The surface this nanobody covered on its target, a lipocalin-like protein from Bacteroidota, combined a patch of strands bearing hydrophobic side chains and a lysine with neighbouring loops rich in acidic, polar and aromatic residues. All structures and binding effects here were predicted by evaluating modelled interfaces, and none was measured.

Target sequence: MRKIFLLLISSFYLIGCKSQKTDIEKQIDLAGIYFVKDTSEKLEINPDGNYILYNPKGNDHYETEKCVYASKGKWKLLSNDVFEITSEDYQVKQKGFEYELKKENKYSQDSLYINVEFPNDFHPVKLNFYFNNSNNKSIHTESTVIKLLKSKYLLPKSTYSINRNHITFSLDANISGTNLYNGRILFEVFEEDVDTEKTNYLTITLPNFDLCFYEFEPYNQEIIFIKNTKELFWKGYVWNKLHN

Starting nanobody: QVQLVESGGGSVQAGGSLRLSCVASGDTVLIQVMGWFRQAPGKEREGVAALRTKDGKTYYADSVKGRFTVSLDNAKNTVYLQMNSLKPEDTALYYCAAGVVNYGDKLIEKNYDYWGQGTQVTVSA

Numbering runs sequentially along each chain rather than by an antibody scheme. Every replacement was made in the binder, on the running best, which was initially the starting design.

## Variant 1: D27Y+N102D

Once D27Y+N102D was introduced, the predicted interaction weakened sharply, and the binder could not be placed reliably. D27 in CDR1 had formed a salt bridge with target K147, and N102 in CDR3 a hydrogen bond with target D121. Tyrosine removed the first charge pair, while aspartate would have set one carboxylate against another. Either could have caused the loss.

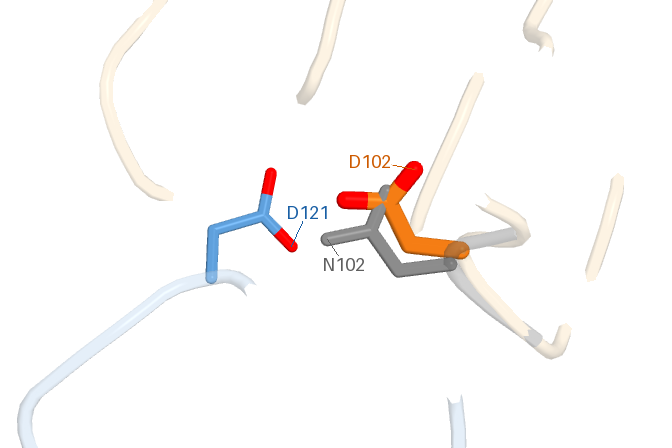
N102D overlaid on the earlier pose near target D121, with the old side chain gray, the new one orange and target residues blue. Only one of the repeated predictions is pictured each time, with dashes for its possible hydrogen bonds; a bond that most other predictions lack is treated as absent in the text.

## Variant 2: V29F+L30I+V101L

With V29F+L30I+V101L in place, the binder was predicted to fall far short of the running best. In CDR1, V29 had rested against target Y107 and Y113, and L30 against target V145, I146 and K147. V101 in CDR3 had lain on target P124, E142 and S143. All three stayed hydrophobic, yet no dependable pose emerged, suggesting that size or branching mattered at one or more of them.

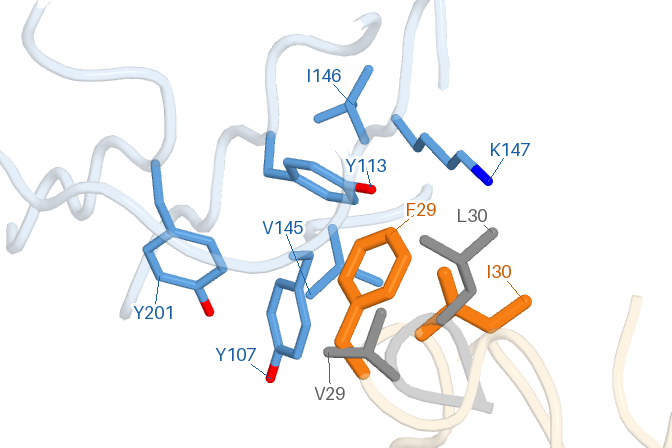
V29F and L30I with target Y107, Y113, V145, I146 and K147.

## Variant 3: L30Y+N102Y

For L30Y+N102Y, the predicted outcome was a large loss of affinity, with the binding mode left uncertain. Bulky rings replaced both the leucine on the target's V145 to K147 strand and the small amide bonded to target D121. Crowding at either site was plausible.

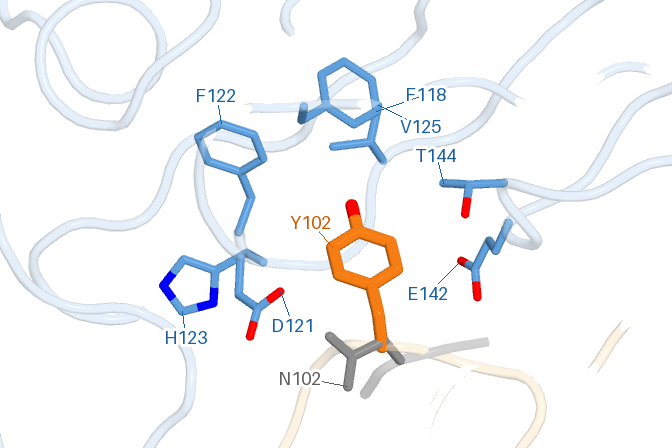
N102Y among target F118, D121, F122, H123 and E142.

## Variant 4: L30F+K57P

L30F+K57P was computed to be strongly unfavorable and gave no trustworthy pose. Phenylalanine may have fitted the strand patch less well than leucine. K57 in CDR2 had no consistent target contact, but proline restricts the backbone and could have distorted that loop, so L30F could not be blamed alone.

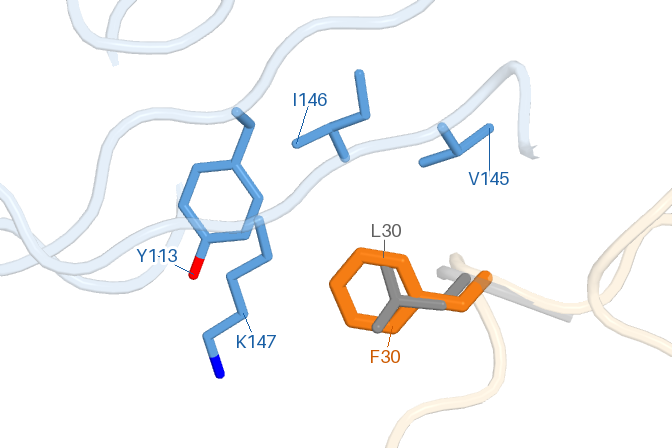
L30F beside target Y113, V145, I146 and K147.

## Variant 5: Y103F

Y103F appeared to hurt predicted binding badly. Y103 in CDR3 had packed against target P124 and hydrogen-bonded to target E142. Removing only its hydroxyl left the model without a reliable placement, which suggested that a wholly nonpolar ring was a poor neighbour for that carboxylate.

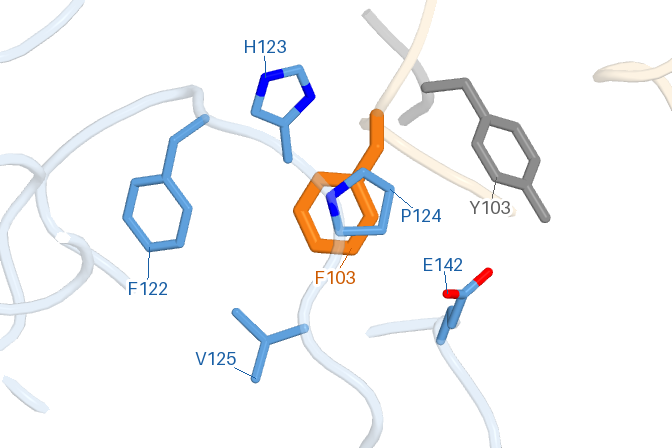
Y103F overlaid on the earlier pose near target P124 and E142.

## Variant 6: D105L

Once D105L was introduced, the predicted interaction strengthened, and this variant became the running best. D105 in CDR3 had packed against target Y62, whereas leucine only grazed target E63. Binder K106 also lost its salt bridge to target D121. Removing a negative charge near an acidic loop may have helped, but the contacts did not account for the gain.

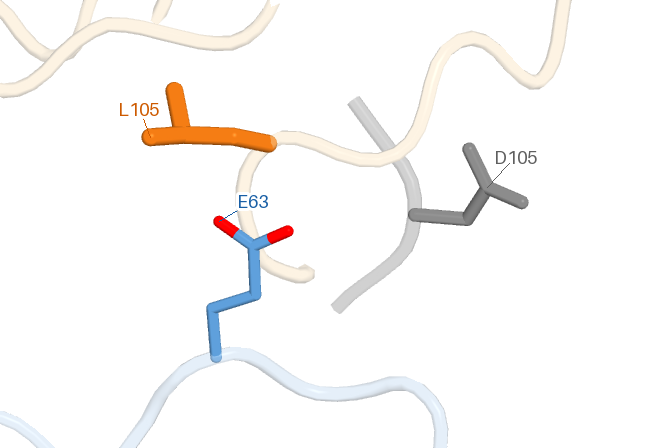
D105L near target E63, with the old binder overlaid on the new pose.

## Variant 7: R52Y+K106R

With R52Y+K106R in place, the binder roughly matched the running best in predicted binding, and the pair was not kept. R52 in CDR2 traded its salt bridge with target D121 for a tyrosine's hydrogen bond and packing on the same residue. K106 in CDR3 had only brushed target H61, while arginine lay against target E63 and formed a salt bridge with it. One charge pair may have offset the loss of the other.

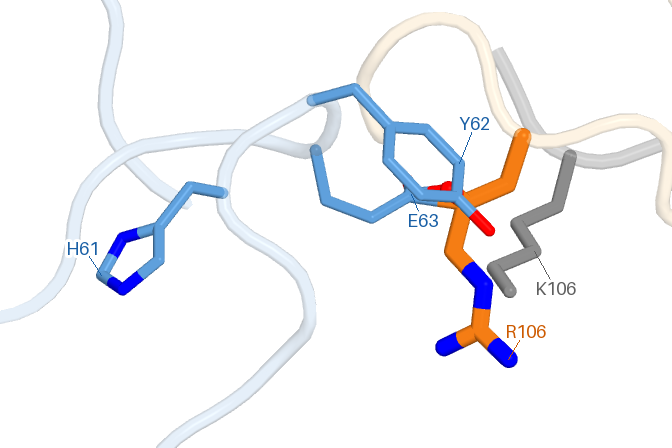
K106R with target H61, Y62 and E63.

## Variant 8: R52K+Y103M

For R52K+Y103M, the prediction was a steep drop in affinity and no settled pose. Lysine kept the charge that R52 had offered target D121, but with less reach. Methionine lacked both the ring that had by now packed against target Y62 and P124 and the hydroxyl suited to target E142. The two effects could not be separated.

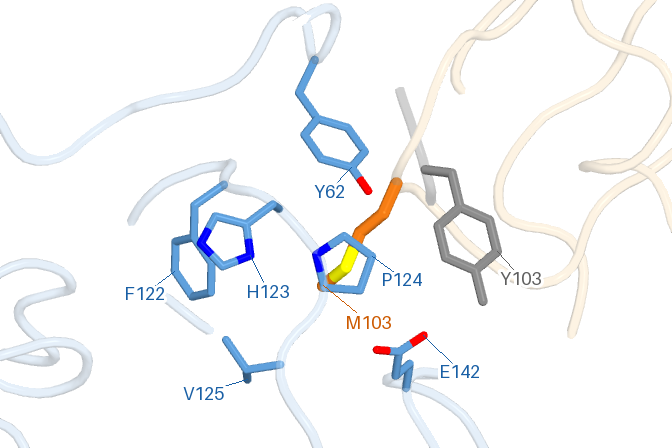
Y103M overlaid on the earlier pose near target Y62, P124 and E142.

## Variant 9: L30F+Y103F

L30F+Y103F was modelled as highly unfavorable, again without a credible placement. It altered the leucine lying on target V145 and I146 and removed the hydrogen bond to target E142. Since Y103F alone had been so damaging in the starting design, this said little about L30F.

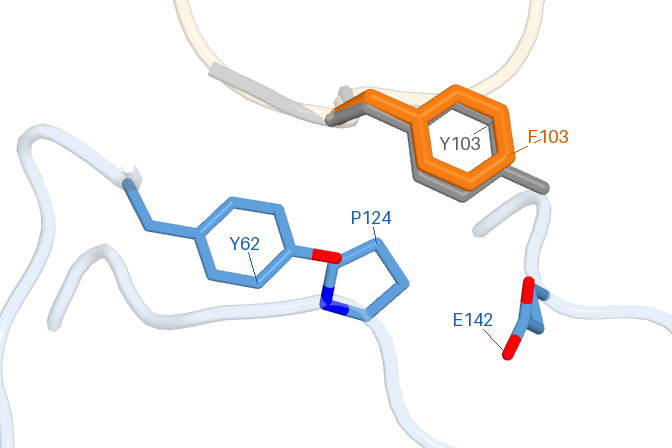
Y103F overlaid on the earlier pose beside target Y62, P124 and E142.

## Variant 10: D55N+G104R+L105D

D55N+G104R+L105D seemed to help predicted binding, and all three were carried forward. Neither D55 in CDR2 nor G104 in CDR3 had held a regular contact. Now N55 lightly touched target D121, and R104 packed against target H123. Position 105 returned to aspartate and lost its faint contact with target E63, so leucine there was dispensable. The first two replacements made the binder more positive near acidic loops, a possible benefit, though none of the three was isolated.

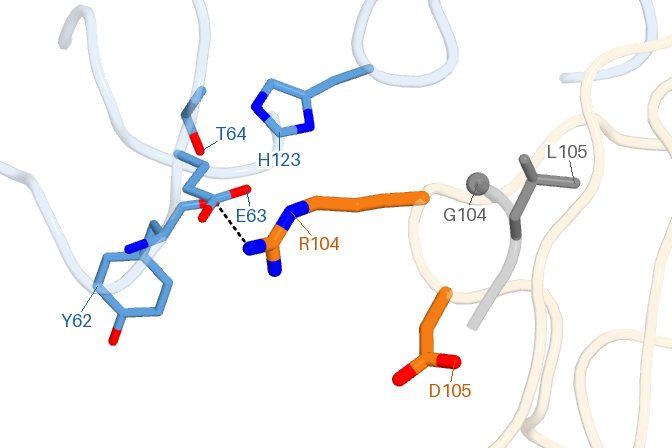
G104R and L105D with target Y62, E63, T64 and H123.

## Variant 11: R104K

Once R104K was introduced, the predicted interaction stayed essentially unaltered, and arginine was retained. Instead of lying against target H123, lysine formed a salt bridge with target D60 and packed on target H61. The position apparently had room for alternative partners, and a new salt bridge brought no net advantage.

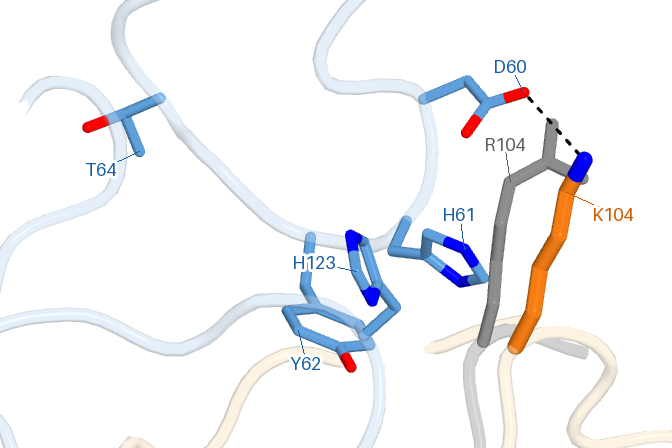
R104K with target D60, H61 and H123.

## Variant 12: R52F+V101I

With R52F+V101I in place, the binder underperformed the running best in predicted binding. F52 still packed against target D121 but could not form the salt bridge, and I101 kept valine's contacts with target P124, E142 and S143. New hydrogen bonds, from binder K54 to the backbone of target V116 and from binder Y59 to target D121, did not compensate. The lost polar contact at 52 was the likelier cause, though isoleucine's extra bulk could have contributed.

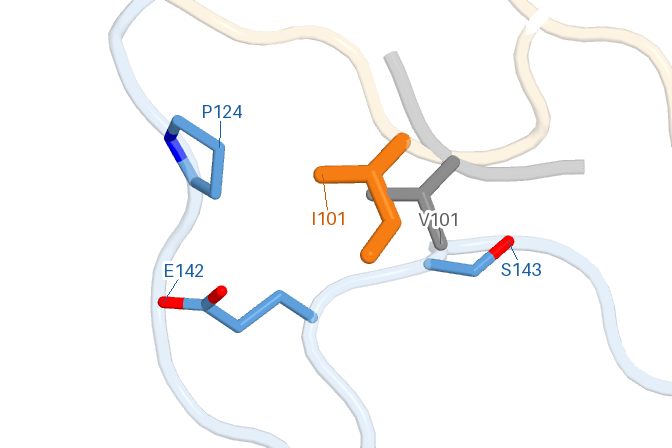
V101I against target P124, E142 and S143.

## Variant 13: R52H+V101M+Y103W

For R52H+V101M+Y103W, the computed outcome was a major loss of affinity, and the pose became unreliable. Histidine, shorter and mostly neutral, was unlikely to preserve the salt bridge to target D121. Methionine and tryptophan enlarged two side chains that had both rested on target P124, possibly overcrowding it.

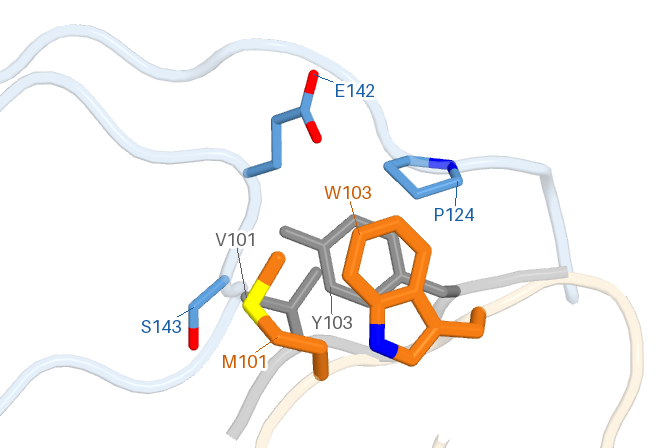
V101M and Y103W overlaid on the earlier pose near target P124, E142 and S143.

## Variant 14: Y103Q+R104S

Y103Q+R104S was predicted to be favorable and became the running best. Where Y103 had packed on target P124, glutamine only skimmed target T64, P124 and E142. Position 104 left target H123, and the serine's backbone hydrogen-bonded to that of target T64. Binder Y59 also gained packing against target H61, Y62 and E63. Smaller polar residues may have let the binder settle onto this loop, although neither replacement was tested alone. A ring at 103 was evidently not essential in this setting.

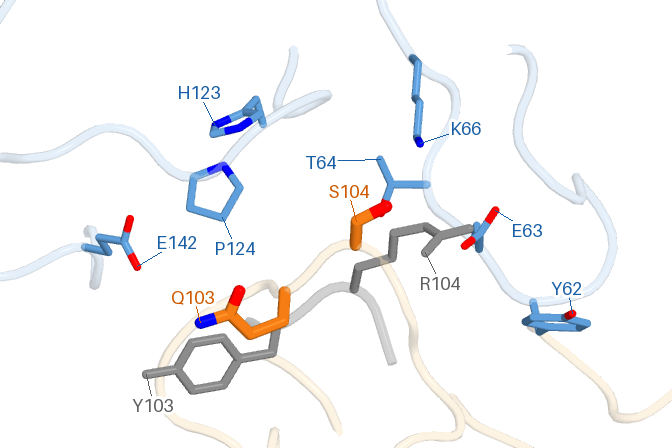
Y103Q and R104S with target T64, H123, P124 and E142.

## The resulting design

Variant 14 was the overall best, with a confidently modelled interface and far better predicted binding than the start. Its net replacements were D55N+Y103Q+G104S.

Final sequence: QVQLVESGGGSVQAGGSLRLSCVASGDTVLIQVMGWFRQAPGKEREGVAALRTKNGKTYYADSVKGRFTVSLDNAKNTVYLQMNSLKPEDTALYYCAAGVVNQSDKLIEKNYDYWGQGTQVTVSA

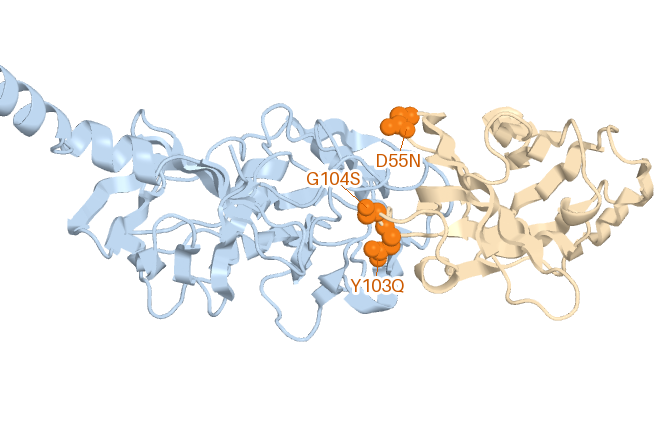
The final complex, with the target pale blue, the binder pale orange and side chains differing from the start as orange spheres.

## What the target asks of a binder

On the strand side, the predictions favored keeping an acid at binder position 27 for target K147, with V29 and L30 on the hydrophobic patch. Binder V101 fitted against target P124, E142 and S143, while V100 hydrogen-bonded to the S143 backbone. Target D121 was best served by hydrogen-bond donors, binder R52 and N102, although tyrosine at 52 was tolerated alongside K106R.

The target's H61 to T64 loop was held by packing from binder Y59, D105 and L107, backbone hydrogen bonds involving binder Y60, S104 and K106, and contacts from framework D62 and K65. The predictions favored a polar-tipped side chain at 103, with glutamine beside a serine at 104 faring best. Position 105 accepted leucine or aspartate, though the final aspartate sat close to the like charge of target E63.

The predictions argued most directly against phenylalanine at 103. Variants with larger side chains at 29, 30, 101 or 102, or with an acid at 102 facing target D121, also fared poorly, but those cautions all came from combined replacements.